Fitting a nanobody to an anti-anti-sigma factor

How does a binder cover a surface where charged side chains, small hydroxyl groups and nonpolar patches lie side by side? Burying a polar group costs energy unless it finds a partner, while nonpolar groups need a close fit. This is the problem posed by a largely helical site on an anti-anti-sigma factor from Geodermatophilus, approached here with a nanobody (VHH). Every structure and every effect on binding below is computed, not measured.

Target sequence: MTAHPEDVRPLPGSMTVRDEGDGPVLCLRGEVDTEVATRFKQRQGRTPLLVDAIDAAGVSFLSSTALSILARCVEAAFAVGRRPVLRASSPIVERMLQLSGLQDDFDRPPGTSGRSEPPN

Starting binder: QVKLEESGGGLVQAGGSLRLSCAASGSTDSIDDVGWFRQAPGKEREFVADIYLDDGATYYADSVKGRFTIYRDNYKNTVYLQMNSLKPEDTAVYYCNAFIISGSKSYWGQGTQVTVSS

The predicted pose of the binder on its target:
């Protein structure tokens, strides 16, 4: 087997902006803790961040810093008369949005309503 | 509601220093972060610095990094921006922004003028 024990440390999460041609998409994966969110803010360097969509299907943990970034995405979209699209989510993300009062501030793809998330 | 009052602006020569203050009043317990933005004549408002009140993390625009410091003092409701090594391009109206995650809402102060001469 390997020369040392398998590295059992969870892979760090990620928070990135991807240009999909139509506009920027904010992508979150894995454990988006304070360090991941802080690194994103440092790399991004801009506030407010206007994105077309948010993809968070693979998120297993969402820090309050990351939640603040999502809330600022909502603010930026509202300022231009839009709502950000949460095109993919996870149960943890939906729980955090609910607890913070943000759950109804996103548009969601067909087959979802603004108040509930299908089980995964 | 949150009300913000900026102070500390003024006229200063290049290379000088100023300290801006942002005093918050009202429902301040809900504020998640406080920041500074600036707007020069004919330009869009731009981000300067931000501090997250939960853990004290700070963020700076590249143009001010190393020269400006945002901090919260022992007074819970006041955030400062120490501006050192000021340049004429720092001339702007500086606005304090308090952000509350619940409701995705900013509160803005009225602004304080900073003018850096020569």
């Amino acid at each position: 087997m390997t020369a040392h024990p398998e590295d059992v440390r969870p892979l760090p999460g990620s928070m990135t902006v991807r240009d999909e041609g139509d506009g920027p998409v904010l992508c979150l994966r894995g454990e988006v803790d304070t360090e991941v969110a802080t690194r994103f803010k440092q790399r991004q360097g801009r506030t407010p961040l206007l994105v077309d969509a948010i993809d968070a299907a693979g998120v297993s943990f969402l820090s309050s810093t990351a939640l603040s970034i999502l809330a600022r995405c909502v603010e930026a979209a509202f300022a231009v008369g839009r709502r950000p699209v949460l095109r993919a989510s996870s149960p943890i993300v939906e729980r955090m949005l609910q607890l913070s009062g943000l759950q109804d501030d996103f548009d969601r793809p067909p087959g979802t309503s603004g108040r509930s998330e299908p089980p995964n | 509601q949150v009300k913000l009052e900026e102070s500390g602006g003024g006229l200063v020569q290049a290379g000088g220093s100023l300290r801006l203050s942002c005093a918050a009043s009202g429902s301040t317990d809900s504020i998640d972060d406080v920041g500074w933005f600036r707007q020069a004549p004919g330009k869009e408002r731009e981000f300067v610095a931000d501090i997250y009140l939960d853990d004290g993390a700070t963020y700076y625009a590249d143009s001010v990094k190393g020269r400006f410091t945002i901090y919260r003092d022992n007074y819970k409701n006041t955030v400062y921006l120490q501006m050192n090594s000021l340049k004429p391009e720092d001339t702007a109206v500086y606005y304090c922004n308090a952000f509350i995650i619940s409701g995705s809402k900013s509160y803005w102060g009225q602004g304080t003028q900073v003018t850096v001469s020569s």

Numbering runs sequentially along each chain and follows no antibody scheme. The binder's CDR3 loop starts out against the target's L67 to E75, CDR1 reaches S68 and R72 of that stretch, and CDR2 extends toward the target's T38 and K41. Each step makes substitutions in the running best binder, which is replaced only when the variant is predicted to improve on it.

1. In CDR3, I101 rests against the target's L67, S68 and A71, and S106 hydrogen-bonds to the target's E75. What follows from I to P at position 101 and S to T at position 106? The pair is predicted to weaken binding greatly, and no reliable pose emerges. Proline restricts the backbone and threonine adds a branch near a hydrogen bond, so either could disturb the loop.

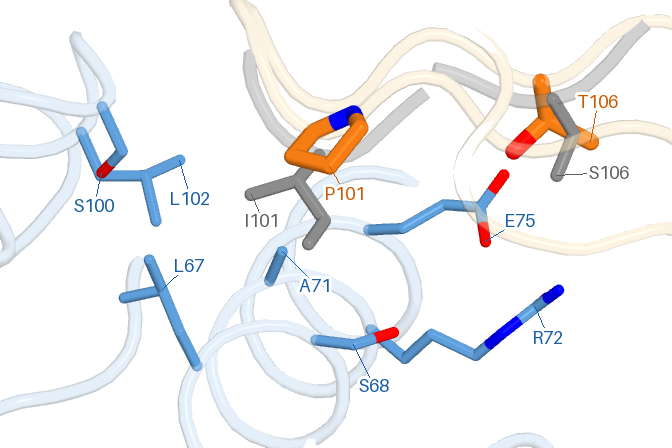
I101P and S106T laid onto the earlier pose near the target's L67, A71 and E75, with old side chains gray, new ones orange and target residues blue. In every panel, a dashed line is a polar contact in that particular model; only those that persist from model to model count as bonds in the text.

2. The binder's F99 lies across the target's A71, R72 and E75, while G103 grazes the target's L102. How do F to Y at position 99 and G to N at position 103 fare? They are predicted to weaken binding sharply, leaving the placement uncertain. The added hydroxyl may lack room or a partner, though the asparagine could also be responsible.

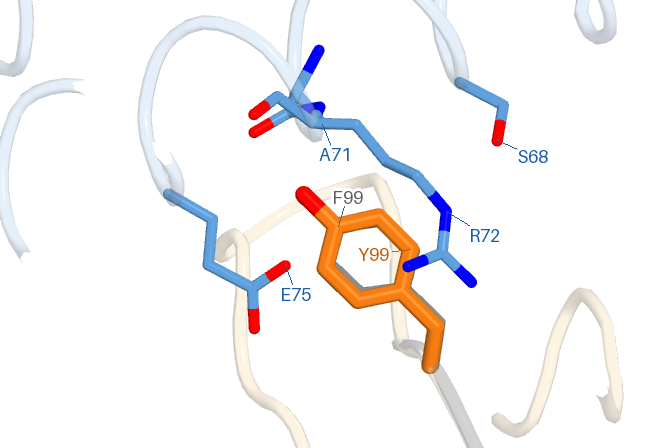
F99Y laid onto the earlier pose, beside the target's A71, R72 and E75.

3. N97 hydrogen-bonds to the target's R72, and S104 bonds to the backbone of the target's A71 while touching A71 and V74. What about N to P at position 97 with S to T at position 104? Predicted binding is much weaker, with no dependable complex. Proline cannot supply the amide's hydrogen bond and may distort the base of CDR3, while threonine may crowd the helix.

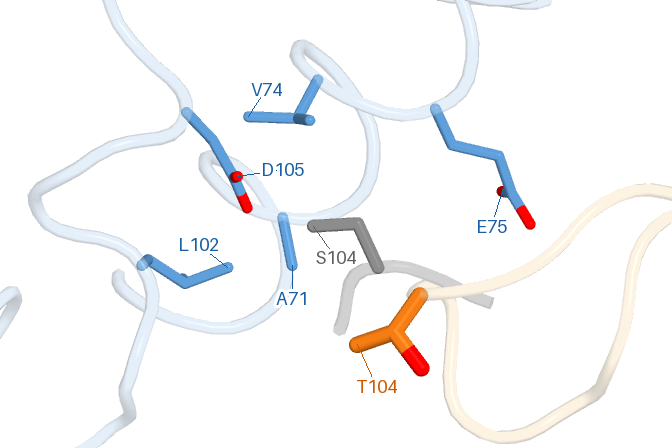
S104T near the target's A71, V74 and E75.

4. Take the ring that covers the target's A71, R72 and E75, and the serine bonded to that glutamate. What do F to L at position 99 and S to G at position 106 do? Together they are predicted to weaken binding severely, and the binder finds no convincing position. Losing both a flat face and a hydroxyl probably leaves the target's E75 poorly held.

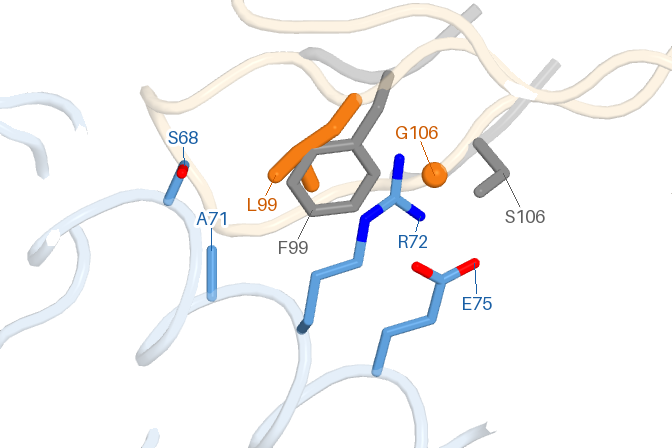
F99L and S106G beside the target's R72 and E75.

5. In CDR2, Y52 touches the target's S68, and in CDR3, S104 still bonds to the backbone of the target's A71. How does the design respond to Y to F at position 52 and S to A at position 104? This step is predicted to strengthen binding, and both substitutions enter the running best. F52 meets the target's T65 as well as S68, and A104 sits against the target's A71, V74 and E75. Each change removes a hydroxyl, perhaps making burial cheaper, but their shares cannot be separated.

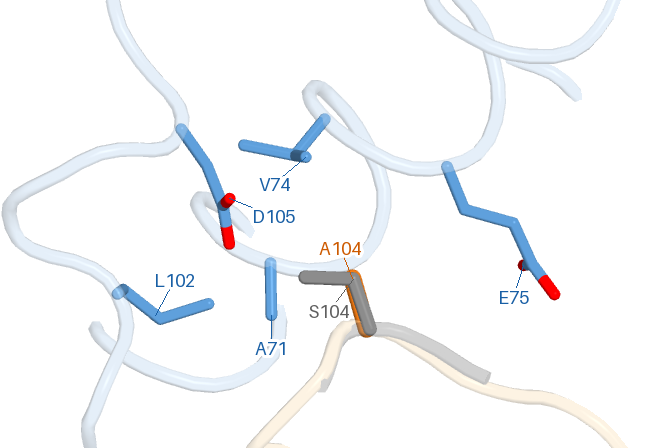
S104A next to the target's A71, V74 and E75.

6. D33 in CDR1 hydrogen-bonds to the target's S68 and forms a salt bridge with its R72, whereas D55 in CDR2 has no lasting contact. What comes of D to G at position 33 and D to E at position 55? The variant is predicted to weaken binding drastically and has no trustworthy pose. The likelier cause is glycine, which can make neither of the carboxylate's interactions.

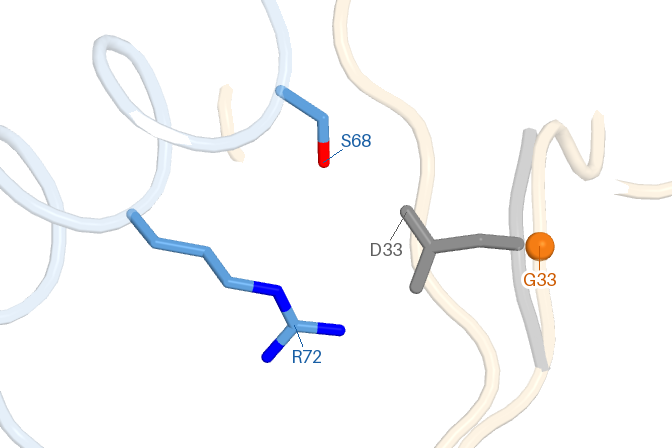
D33G laid onto the earlier pose, facing the target's S68 and R72.

7. The binder's A57 brushes the target's T34, and F99 leans on the target's A71 and R72. What happens with A to T at position 57 and F to W at position 99? Predicted binding weakens greatly, and no clear arrangement appears. Tryptophan may be too large for the space against the helix, although threonine adds bulk too.

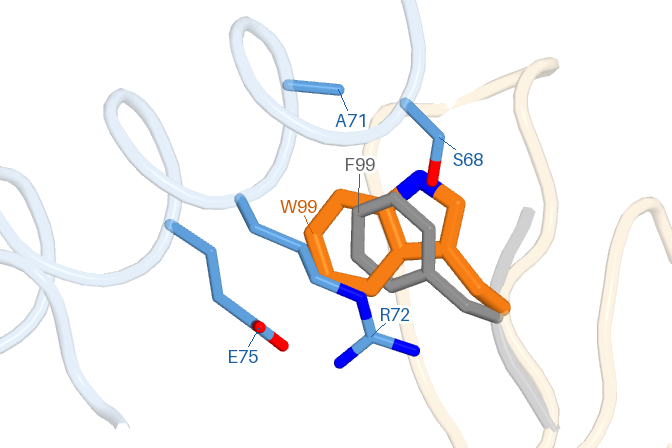
F99W laid onto the earlier pose, near the target's A71, R72 and E75.

8. With F99 on the target's A71 and R72, and G103 skimming its S100 and L102, how do F to H at position 99 and G to L at position 103 compare? They are predicted to weaken binding. H99 hydrogen-bonds to the target's S68 and touches S68 and R72, but leaves A71. L103 finds no regular partner, and the binder's S102 loses its bond to the backbone of the target's S100. A new polar contact may not repay the lost nonpolar cover.

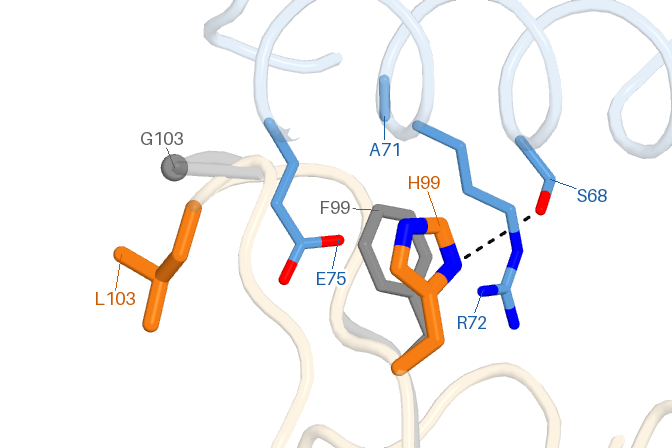
F99H and G103L, with the target's S68, A71 and R72.

9. D33 engages the target's S68 and R72, and F99 adjoins the target's A71 and R72. What is the effect of D to E at position 33 with F to I at position 99? Binding is predicted to weaken. The longer E33 keeps the bond to the target's S68 but pairs with K41 instead of R72, and I99 retains only R72. The right charge alone may be insufficient when reach and neighboring shape change.

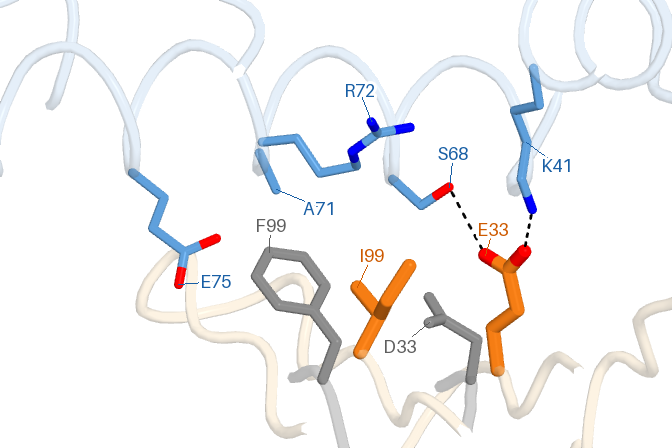
D33E and F99I among the target's K41, S68 and R72.

10. Beside F99 on the target's A71 and R72, the binder's I101 nestles among the target's L67, S68, A71 and L102. What if the two trade places, through F to I at position 99 and I to F at position 101? The exchange is predicted to weaken binding markedly, with no credible pose. Since the composition is unchanged, the shape at each position appears to matter beyond hydrophobicity.

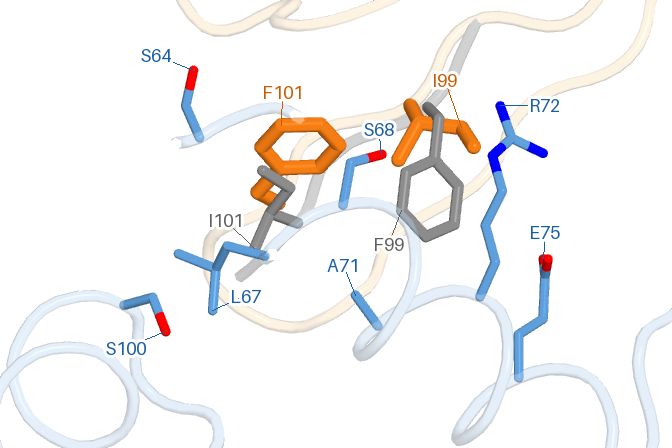
F99I and I101F laid onto the earlier pose, along the target's L67, A71 and R72.

11. F52 contacts the target's T65 and S68, while G103 only skims the target's S100 and L102. Where do F to M at position 52 and G to K at position 103 lead? They are predicted to strengthen binding greatly, and both join the running best. M52 spans the target's S64, T65 and S68, and K103 has no persistent contact. The gain comes even though the binder's S102 loses its bond to the backbone of the target's S100, and A104 leaves the target's A71. Flexible methionine may follow the helix better than a ring, but lysine could contribute through charge or loop shape.

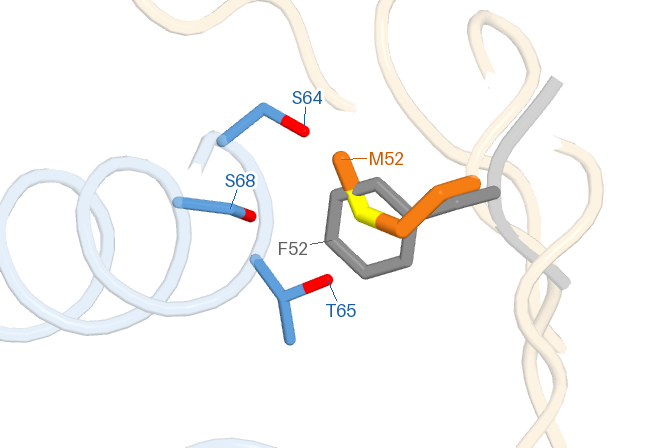
F52M against the target's S64, T65 and S68.

12. F99 now covers the target's A71, R72 and E75, and the binder's S102 lightly touches the target's S100, G101 and L102. How do F to N at position 99 and S to G at position 102 perform? Predicted binding is far weaker, and the complex is left unresolved. A small amide probably cannot replace the ring's broad face, and glycine may loosen the loop.

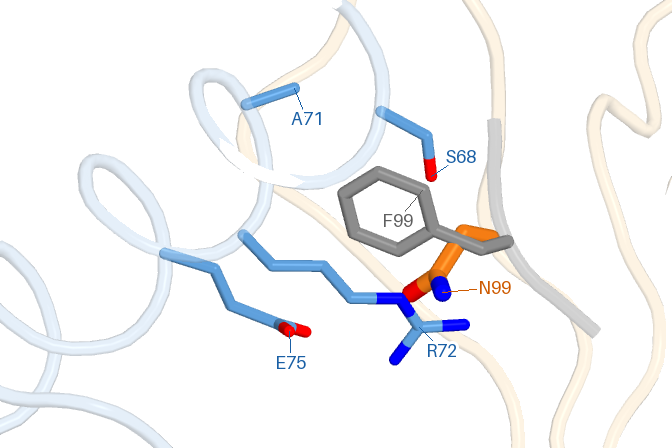
F99N laid onto the earlier pose, by the target's A71, R72 and E75.

13. Y59 in CDR2 lies against the target's T38 and K41, and the binder's S102 grazes the target's S100 to L102. What results from Y to D at position 59 and S to R at position 102? Predicted binding is essentially unchanged, so the running best stays. D59 keeps the target's T38, hydrogen-bonds to Q42 and forms a salt bridge with R46, while R102 remains peripheral. The binder's F47 and A104 gain contact with the target's R46 and A71, respectively, but its Y60 loses a backbone bond to the target's Q42. These gains and losses seem to cancel.

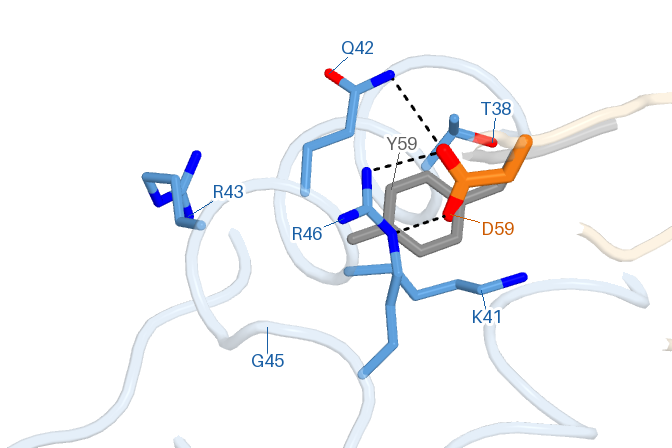
Y59D near the target's T38, K41, Q42 and R46.

14. D33 holds the target's S68 and R72, and T58 in CDR2 just reaches the target's T38. What do D to H at position 33 and T to D at position 58 bring? They are predicted to weaken binding heavily, and no pose can be trusted. As in step 6, the negative charge facing the target's R72 is gone, a plausible cause that an aspartate elsewhere does not remedy.

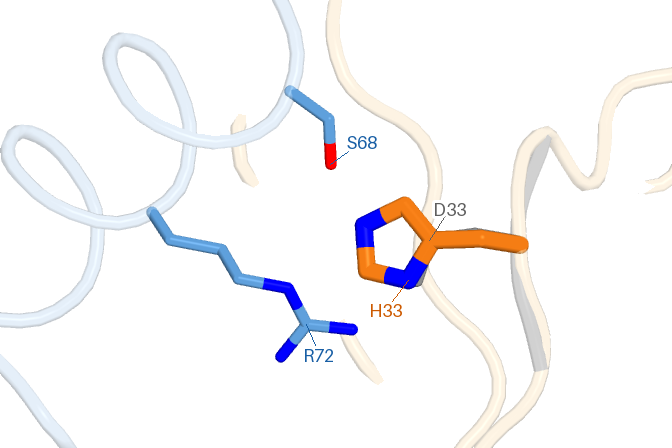
D33H laid onto the earlier pose, opposite the target's S68 and R72.

15. The binder's I101 fits against the target's L67, S68, A71 and L102, with S102 at the edge of the target's S100 to L102. How about I to R at position 101 and S to L at position 102? Predicted binding weakens by a wide margin. R101 keeps the target's L67, S68 and A71 and hydrogen-bonds to S68, but drops the target's L102. The new leucine meets the target's G101, and the binder's D33 loses its bond to the target's S68. Arginine may compete for that serine while bringing charge into a nonpolar patch.

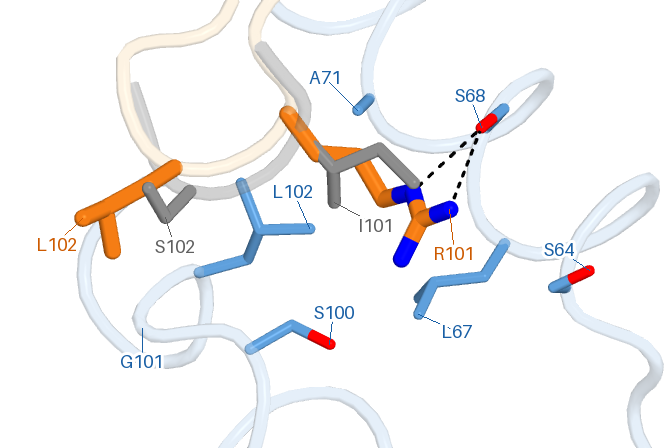
I101R and S102L, with the target's L67, S68, G101 and L102.

16. A57 now brushes the target's T34 and T65, and F99 remains on the target's A71, R72 and E75. What follows from A to S at position 57 and F to W at position 99? This pairing is predicted to weaken binding greatly and yields no settled pose. Tryptophan has accompanied such a loss with different partners, here and in step 7, pointing toward its bulk, although position 57 changes both times.

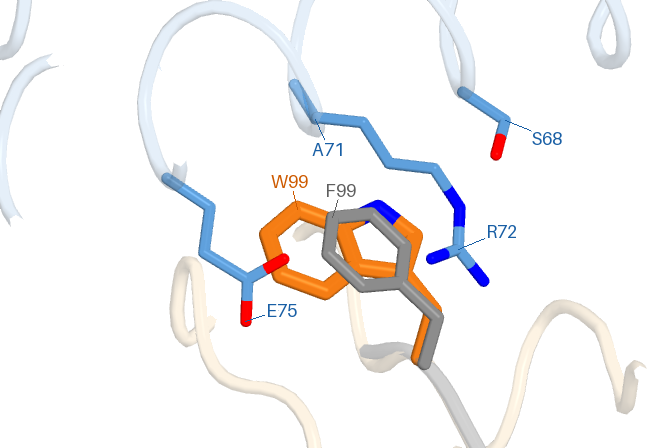
F99W laid onto the earlier pose, next to the target's S68, A71 and R72.

17. F99 and I101 together cover the target's helix from L67 to E75, along with the target's L102. What happens under F to V at position 99 and I to V at position 101? Binding is predicted to weaken steeply. V99 hardly reaches the target's S68, A71 and R72, while V101 keeps S68, A71 and L102 but loses L67. The shorter side chains probably leave gaps.

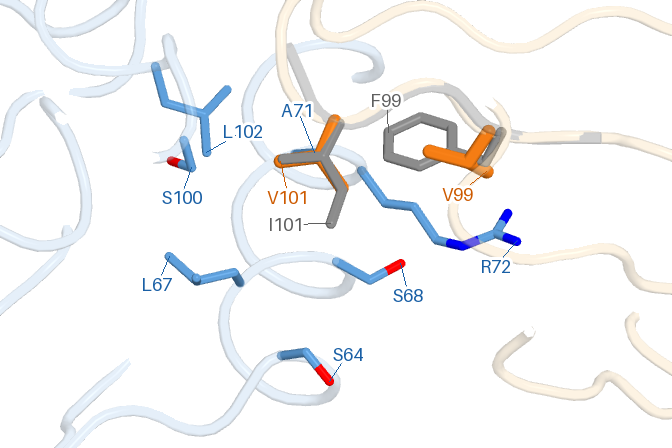
F99V and I101V facing the target's L67, A71, R72 and L102.

18. M52 runs along the target's S64, T65 and S68, and A57 sits lightly by the target's T34 and T65. How do M to Y at position 52 and A to S at position 57 turn out? They are predicted to weaken binding. Y52 gains a hydrogen bond to the target's K41 and keeps T65 and S68, but gives up S64. S57 grazes only the target's T34, and the binder's Y60 loses its backbone bond to the target's Q42. With K103 still present, this supports a role for methionine's fit, though the serine clouds the comparison.

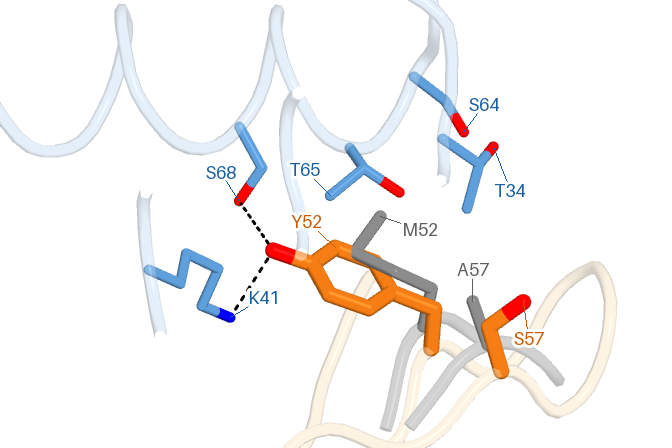
M52Y and A57S among the target's T34, K41, S64 and T65.

19. A104 touches the target's V74, and S106 bonds to the target's E75 through both backbone and side chain. What comes of A to F at position 104 and S to Y at position 106? The pair is predicted to weaken binding severely, with no well-defined complex. Rings in place of small residues probably crowd this part of CDR3 off the helix.

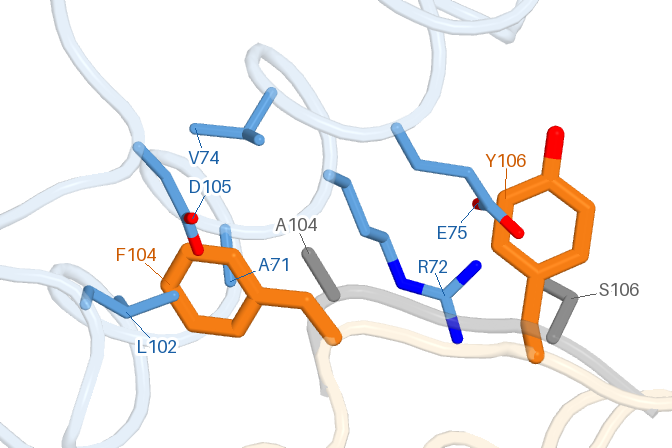
A104F and S106Y laid onto the earlier pose, near the target's V74 and E75.

The best design overall comes from step 11. Relative to the start, it carries Y to M at position 52, G to K at position 103 and S to A at position 104. It has a confidently modelled interface and is predicted to bind much more strongly.

Final binder: QVKLEESGGGLVQAGGSLRLSCAASGSTDSIDDVGWFRQAPGKEREFVADIMLDDGATYYADSVKGRFTIYRDNYKNTVYLQMNSLKPEDTAVYYCNAFIISKAKSYWGQGTQVTVSS

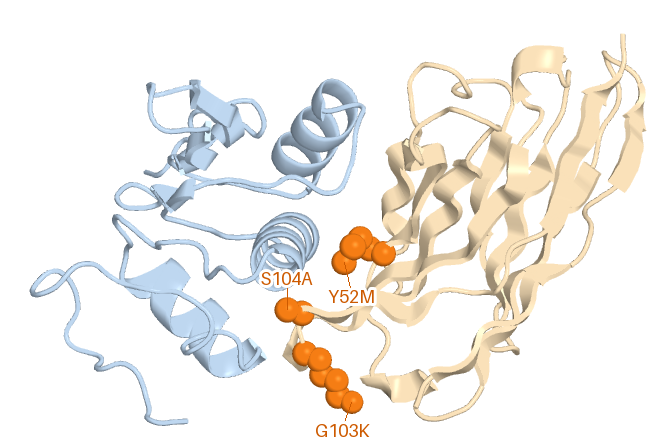
The whole final complex, with the target pale blue, the binder pale orange and the side chains that differ from the start as orange spheres.

What, then, does this target want? Because the substitutions come in pairs, preferences at single positions remain inferences. The predictions favor close nonpolar cover of its helical surface: phenylalanine at binder position 99 over the target's A71, R72 and E75, isoleucine at 101 against L67, S68, A71 and L102, methionine at 52 along S64, T65 and S68, and a small alanine at 104 beside V74.

Around that core, they favor keeping short polar partners: the binder's D33 for the target's S68 and R72, N97 for R72, and S106 for E75. The final model also pairs the binder's D50 with the target's K41, E44 with R46, D54 with S64, and both D62 and the Y60 backbone with Q42, though none of these binder positions is varied. The rim looks more tolerant, since binder position 59 accepts tyrosine or aspartate (the latter alongside arginine at 102), and position 103 accommodates lysine.

The predictions argue against resizing or adding polarity to the binder's F99 and I101, removing the charge of D33, placing proline at 97 or 101, and putting large rings at 104 and 106. An extra hydrogen bond appears to be a poor trade when it costs a close fit to the helix.